An aspartate on a helix of the target, a MafI family immunity protein, sits where the CDR1 and CDR2 loops of a nanobody meet, and both loops hydrogen-bond to it.

Target sequence: MTHDLNMLLEQYNLANYDCDGDFEDYYWSVAEWIGQTVFSHGTIRKHDILELLCDLLEISEDQINVDDVDDFLTEVYEVIE

Starting nanobody: QVQLQESGGGLEQAGDSLRLSCAASGLTSSRGVMGWFRQAPGKEREFVAYIFLSGGLTYYTNSVKGRFTISRDNAKNTVYLQMNSLKPEDTAVYYCARRRRGGISPVDPDSYYWGQGTQVTVSS

Structure prediction before any mutation:
Amino acid sequence: MTHDLNMLLEQYNLANYDCDGDFEDYYWSVAEWIGQTVFSHGTIRKHDILELLCDLLEISEDQINVDDVDDFLTEVYEVIE
Amino acid sequence: QVQLQESGGGLEQAGDSLRLSCAASGLTSSRGVMGWFRQAPGKEREFVAYIFLSGGLTYYTNSVKGRFTISRDNAKNTVYLQMNSLKPEDTAVYYCARRRRGGISPVDPDSYYWGQGTQVTVSS
């Protein structure tokens, strides 16, 4: 699950990380905490994604592709059944 | 550089309440993750609660859900653990933790700065 969630984060690149396709571990903590949030709360919302990105990557919301988050979440729900 | 100072520990009776505080100093921000862990004698340090500082998203271990509440006051760089309906099995040293910049894993101790700990003892 964490690996699949990390791949989705890299595909969407919601935080606009400038890495020329080499993300290394940039999104891995976000992927782990998405999993933890689903496990603990049974679901994850758009606001939770934004907060995870801001707090784990230490960025402001204006650096995030907020308009893409709904599509991203749709695919997250397909991963986490 | 980040320093964490816990306070509020003590001796309580089962069924009582206690509030722990953790003041963060050094290079801190309104973004990040803080939490509480605890360690009973002869046991491994275990996760109790996390809080995400920008919006207040929280997570609790199952044994404290409904009894403990984590909260934050970003203006004071302080996190609180309100502990209600205390049980003897809550007896432990409680440690405040703050996620290191670049810390990856929620469960890896090396991902956190740690406080010195405060003792909570609950008698039956």
């Amino acid at each position: 699950m964490t690996h699949d969630l990390n791949m989705l984060l890299e595909q969407y690149n919601l935080a606009n990380y400038d890495c020329d396709g080499d993300f290394e571990d940039y999104y891995w903590s976000v992927a782990e905490w998405i999993g933890q949030t689903v496990f603990s709360h049974g679901t994850i919302r758009k606001h939770d994604i934004l907060e995870l990105l801001c707090d784990l990557l230490e960025i402001s919301e204006d650096q995030i592709n907020v308009d893409d988050v709904d599509d991203f979440l749709t695919e997250v729900y397909e991963v986490i059944e | 550089q980040v320093q964490l100072q816990e306070s509020g520990g003590g001796l309580e009776q089962a069924g009582d309440s206690l509030r722990l505080s953790c003041a963060a100093s050094g290079l801190t921000s309104s973004r990040g993750v803080m939490g509480w862990f605890r360690q009973a004698p002869g046991k491994e340090r275990e996760f109790v609660a996390y809080i995400f500082l920008s919006g207040g998203l929280t997570y609790y271990t199952n044994s404290v859900k409904g009894r403990f509440t984590i909260s934050r006051d970003n203006a004071k760089n302080t996190v609180y653990l309100q502990m209600n309906s205390l049980k003897p099995e809550d007896t432990a040293v409680y440690y405040c933790a703050r996620r290191r910049r670049g810390g990856i894993s929620p469960v890896d101790p090396d991902s956190y700065y740690w406080g010195q700990g405060t003792q909570v003892t609950v008698s039956s």

Residues are numbered sequentially along each chain, not by an antibody convention. Every structure here, like every gain, loss or tie in binding, is a computational estimate rather than a measurement.

That aspartate is target D55. In the starting design it bonds to the backbone of binder G32, L53 and S54, while nearby target E51 bonds to the backbone of binder G55, G56 and L57. Binder F52 lies between these acids and target W33, and CDR3 reaches from target W28 across to E58. Each variant is made from the current lead, which to begin with is the starting design.

The swap L57->K, in CDR2, is predicted to destabilize the complex. The leucine's backbone bond to target E51 disappears, and the lysine instead rests against target H41 and D48, forming a salt bridge with D48. A positive charge looks natural on so acidic a surface, but an exposed ion pair may not repay the loss of a well-placed backbone bond.

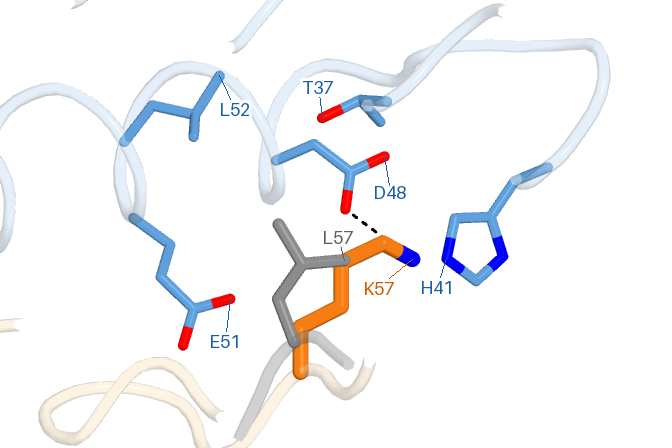
Binder L57->K, with the old side chain in gray, the new one in orange, and target residues including H41, D48 and E51 in blue. Only one of the repeated predictions is pictured each time, with dashes for its possible hydrogen bonds; the text counts only contacts that most of the models share.

Following L57->Y, modelled binding is greatly reduced. Where the leucine version bonds to target E51, the tyrosine version cannot be placed reliably, so there are no new contacts to read. A large, rigid ring may be hard to fit while the loop keeps its shape.

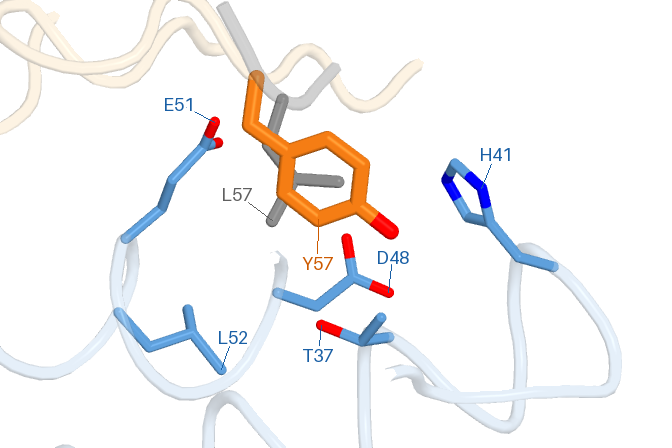
Binder L57->Y beside target T37, H41, D48, E51 and L52.

The variant F52->R, also in CDR2, is expected to bind far more weakly than the current lead. The phenylalanine nestles among target W33, E51, L52, D55 and L56, whereas the arginine variant yields no trustworthy arrangement. Despite the flanking acids, the tryptophan and leucines make this patch largely nonpolar, and probably a costly place to bury a charge.

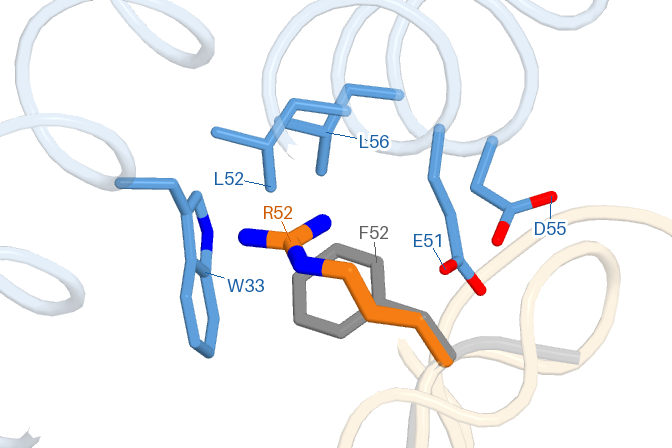
Binder F52->R, laid onto the earlier design's pose, with target W33, E51, L52, D55 and L56.

Predicted affinity after G32->A, in CDR1, is reduced. The glycine backbone hydrogen-bonds to target D55, and with alanine the binder's position becomes uncertain. Glycine allows close approaches and backbone angles that other residues resist, so even a methyl group could disturb that bond.

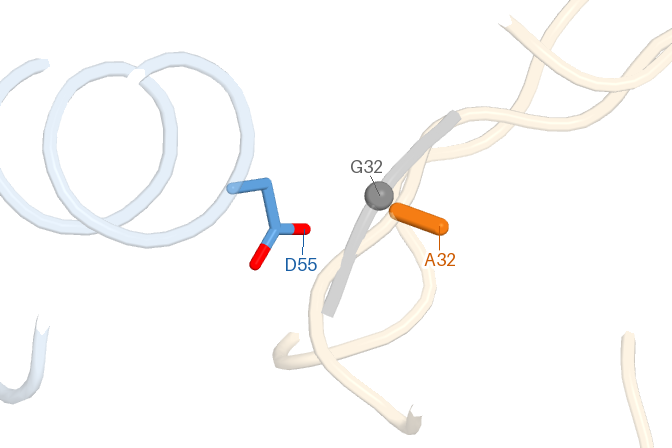
Binder G32->A next to target D55.

Computed affinity after S54->R, in CDR2, stands far below that of the current lead. Serine holds target D55 through both its backbone and its hydroxyl, while the arginine variant has no dependable bound structure. Arginine can pair with aspartate in principle, but it is likely too long to replace a short hydrogen-bond donor at such close range.

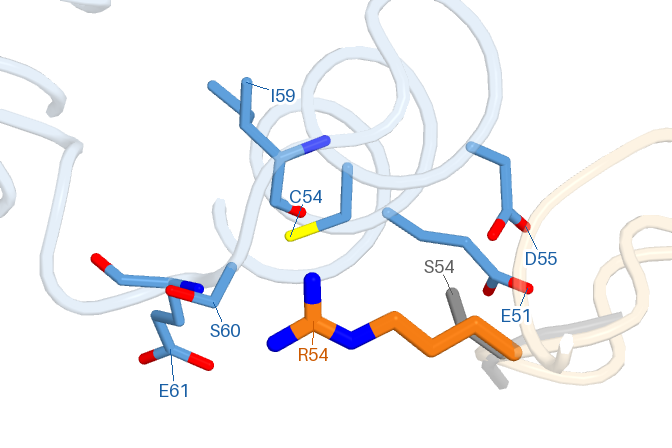
Binder S54->R, superimposed on the earlier design's pose, near target E51, C54, D55 and I59.

With Y50->T, in CDR2, predicted binding is essentially unaffected. Tyrosine and threonine both lean on target W33, which suggests that this contact does not require an aromatic ring. The swap is not carried forward, and the starting design remains the current lead.

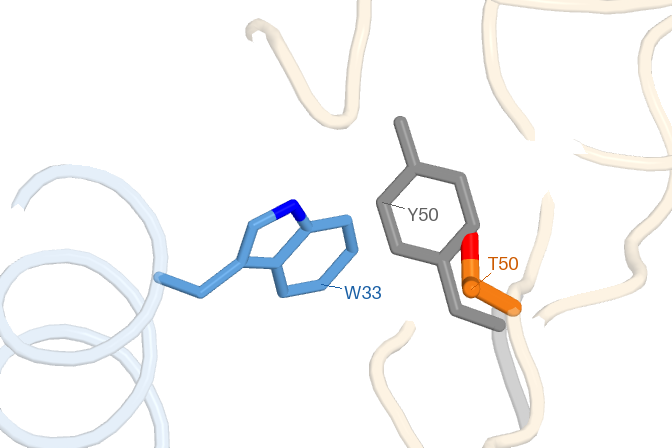
Binder Y50->T beside target W33.

The swap Y59->F, in CDR2, is predicted to stabilize the complex. Tyrosine meets only target S40, but phenylalanine settles against target W33, Q36, T37, S40 and H41. Elsewhere, binder R31 picks up a contact with target C54. The swap removes just a hydroxyl, a group that is expensive to bury without a partner, so the bare ring can plausibly sit closer to the helix. This variant becomes the current lead.

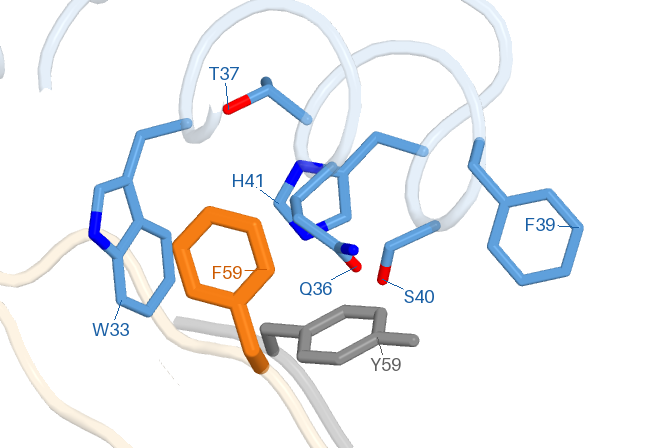
Binder Y59->F among target W33, Q36, T37, S40 and H41.

Following I104->P, in CDR3, modelled binding is reduced. Isoleucine lies against target W28 in the current lead, whereas proline only grazes target E32. The likely cost is the lost nonpolar contact with the tryptophan, though proline may also constrain the loop. Binder I104 stays.

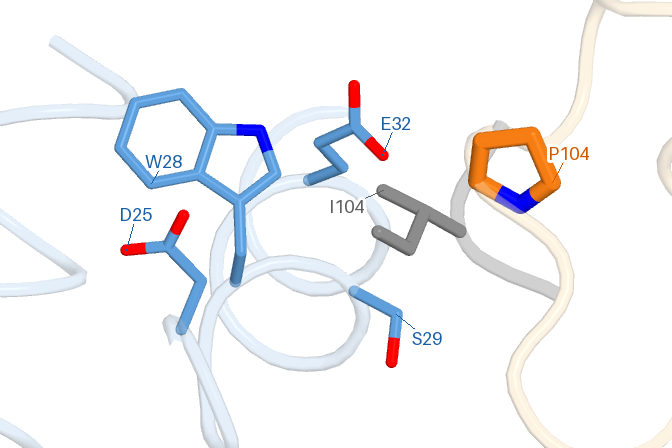
Binder I104->P with target D25, W28, S29 and E32.

The variant R31->K, in CDR1, is expected to bind more strongly than the current lead. Arginine touches target C54, E58, I59 and S60 and hydrogen-bonds to the I59 backbone. Lysine keeps the positive charge and the contacts with E58, I59 and S60, but gives up C54 and the hydrogen bond. The contacts therefore do not explain the gain. The swap joins Y59->F in the current lead.

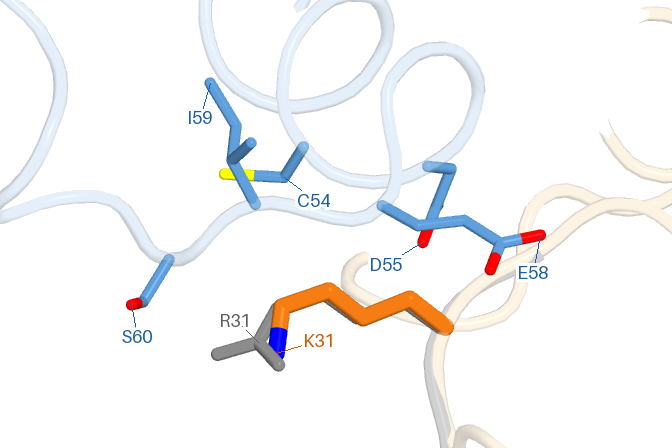
Binder R31->K near target C54, D55, E58, I59 and S60.

Predicted affinity after R101->F, in CDR3, is about unchanged. Arginine forms a salt bridge with target E58, while phenylalanine lies against E58 and the target's own L57. New nonpolar contact may roughly offset the lost ion pair. The current lead keeps its arginine.

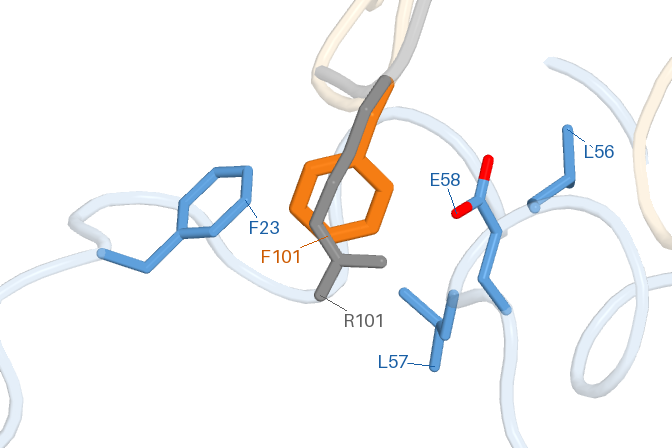
Binder R101->F beside target F23, L56, L57 and E58.

Computed affinity after L53->M, in CDR2, stands roughly level with that of the current lead. Either residue bonds to target D55 through its backbone. Around it, binder L57 gains side-chain contact with target E51, while binder K31 eases away from target S60 and binder R101 loses its packing against target E58. A flexible side chain of similar size seems to be tolerated, but the swap is not kept.

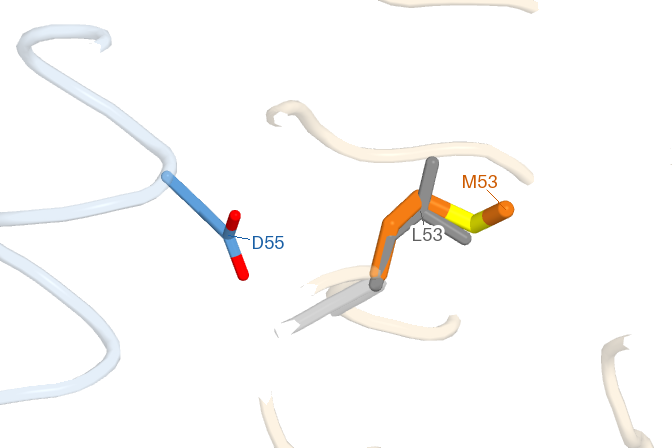
Binder L53->M next to target D55.

With G103->A, in CDR3, predicted binding is enhanced. Glycine and alanine alike only brush target S29, and the other difference is a lost contact between binder L57 and target H41, so the interface offers no clear reason. One possibility is that alanine limits the loop's flexibility and lowers the cost of ordering it on binding. The current lead now carries this swap too.

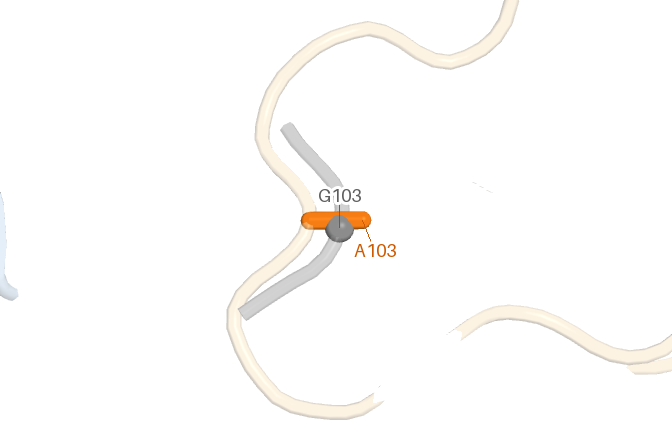
Binder G103->A, with no target residue near enough to be drawn.

The swap L57->P, back in CDR2, is predicted to destabilize the complex severely. The backbone bond to target E51 is gone, and proline makes only glancing contact with target T37, H41 and D48. Target E51 also loses its contact with binder F52 and its bond to the backbone of binder G55. Proline has no amide hydrogen to donate, and its ring probably distorts the neighbouring turn as well.

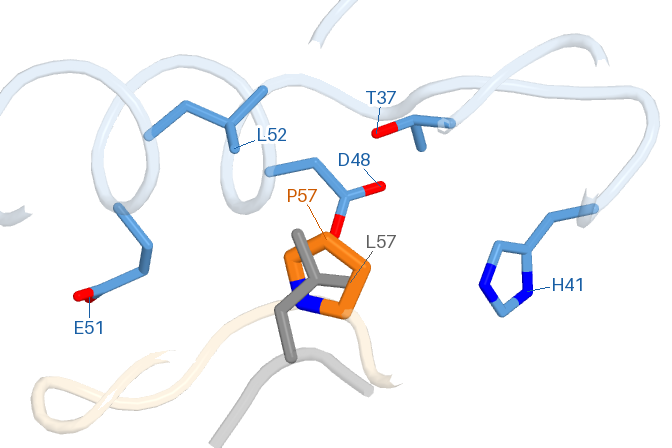
Binder L57->P with target T37, H41, D48, E51 and L52.

Following L57->F, modelled binding is sharply reduced. The ring spreads across target T37, H41, D48, E51 and L52, yet the leucine's backbone bond to E51 is lost. Lysine and proline lose that bond too, and tyrosine gives no reliable structure. Together they suggest that backbone geometry matters more here than added side-chain contact, and binder L57 stays.

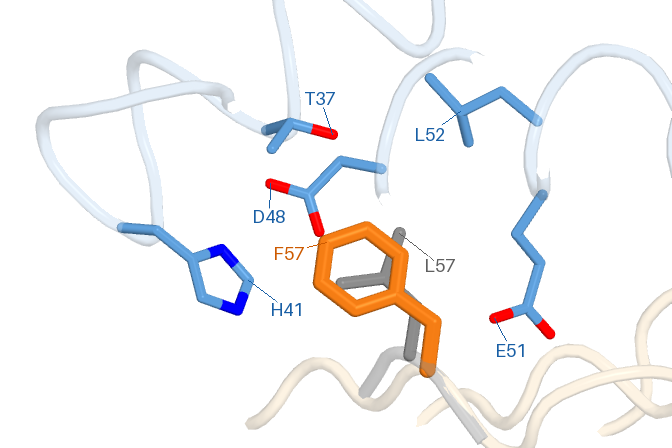
Binder L57->F among target T37, H41, D48, E51 and L52.

The variant F52->T is expected to bind much more weakly than the current lead. Threonine still reaches target W33 and D55, but not E51, L52 or L56. The loop's hydrogen bonds also shift: binder S54 gains one to target E51 and binder G55 one to target D55, while binder L53 lets go of D55 and binder G56 and L57 let go of E51. The phenyl ring thus appears both to cover the nonpolar patch and to keep CDR2 aligned with the acids.

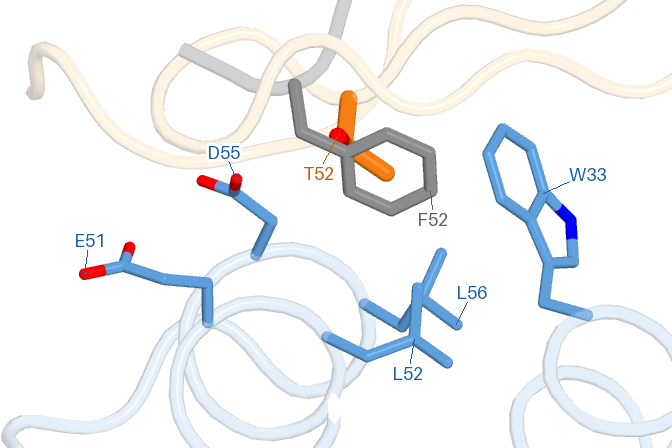
Binder F52->T beside target W33, E51, L52, D55 and L56.

Predicted affinity after F52->D is greatly reduced. No credible bound structure emerges once the ring that covers target W33, L52 and L56 is replaced. Aspartate would leave that patch unfilled and bring a negative charge close to target E51 and D55. Since positive, negative and small polar replacements all fare badly, the shared problem is probably the loss of a large hydrophobic side chain.

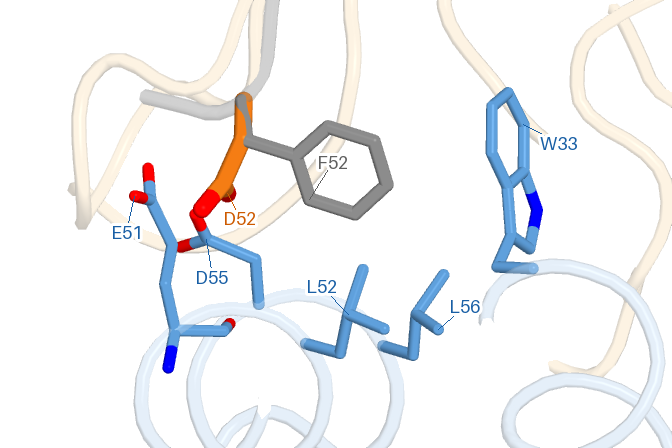
Binder F52->D, overlaid on the earlier design's pose, with target W33, E51, L52, D55 and L56.

Computed affinity after L53->Y stands far below that of the current lead. Tyrosine keeps the backbone bond to target D55, but its neighbours rearrange. The backbone of binder S54 switches from target D55 to E51, binder K31 trades its packing against target E58 and I59 for a bond to the I59 backbone, and binder V33 comes against target W33. Given that methionine is tolerated, the bulky, rigid ring may be pushing CDR1 and CDR2 out of position. The swap is dropped.

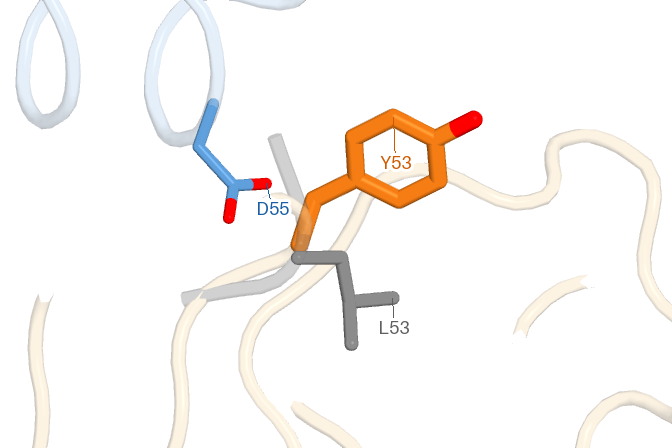
Binder L53->Y next to target D55.

The best design overall is R31->K + Y59->F + G103->A. It is predicted to bind far better than the starting nanobody, and its interface is modelled with confidence.

Final nanobody: QVQLQESGGGLEQAGDSLRLSCAASGLTSSKGVMGWFRQAPGKEREFVAYIFLSGGLTFYTNSVKGRFTISRDNAKNTVYLQMNSLKPEDTAVYYCARRRRGAISPVDPDSYYWGQGTQVTVSS

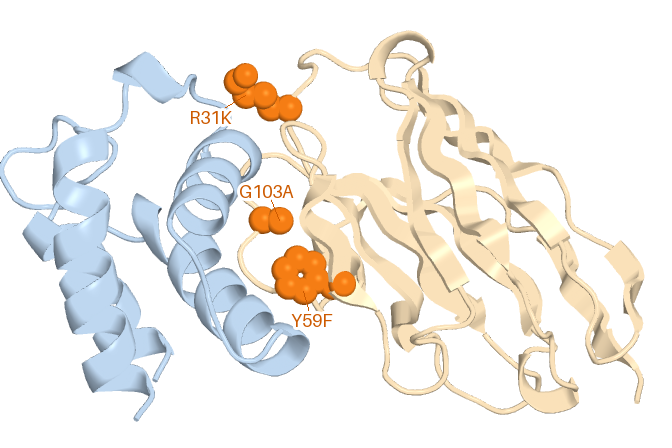
The whole final complex, with the target in pale blue, the binder in pale orange, and the side chains of binder K31, F59 and A103 as orange spheres.

The predictions favor a binder that meets this target's acids mainly with backbone. Binder G32, L53 and S54 engage target D55, and binder G55, G56 and L57 engage target E51. That arrangement is best served by glycine at binder position 32, serine at 54, leucine at 57, and a flexible nonpolar residue such as leucine or methionine at 53. Phenylalanine is favored at binder position 52, over target W33, L52 and L56, and at 59, along the target helix from W33 to H41.

Around this core, the predictions prefer binder I104 against target W28, lysine over arginine at binder position 31, and alanine over glycine at 103, although contacts account for neither of the last two. Binder positions 50 and 101 are more forgiving, accepting threonine and phenylalanine respectively. The swaps to avoid are charged or small polar residues at binder position 52, aromatic rings at 53 or 57, and proline at 57 or 104. An acidic surface is also not reason enough to add positive charge, which lowers predicted binding at binder positions 52, 54 and 57 alike.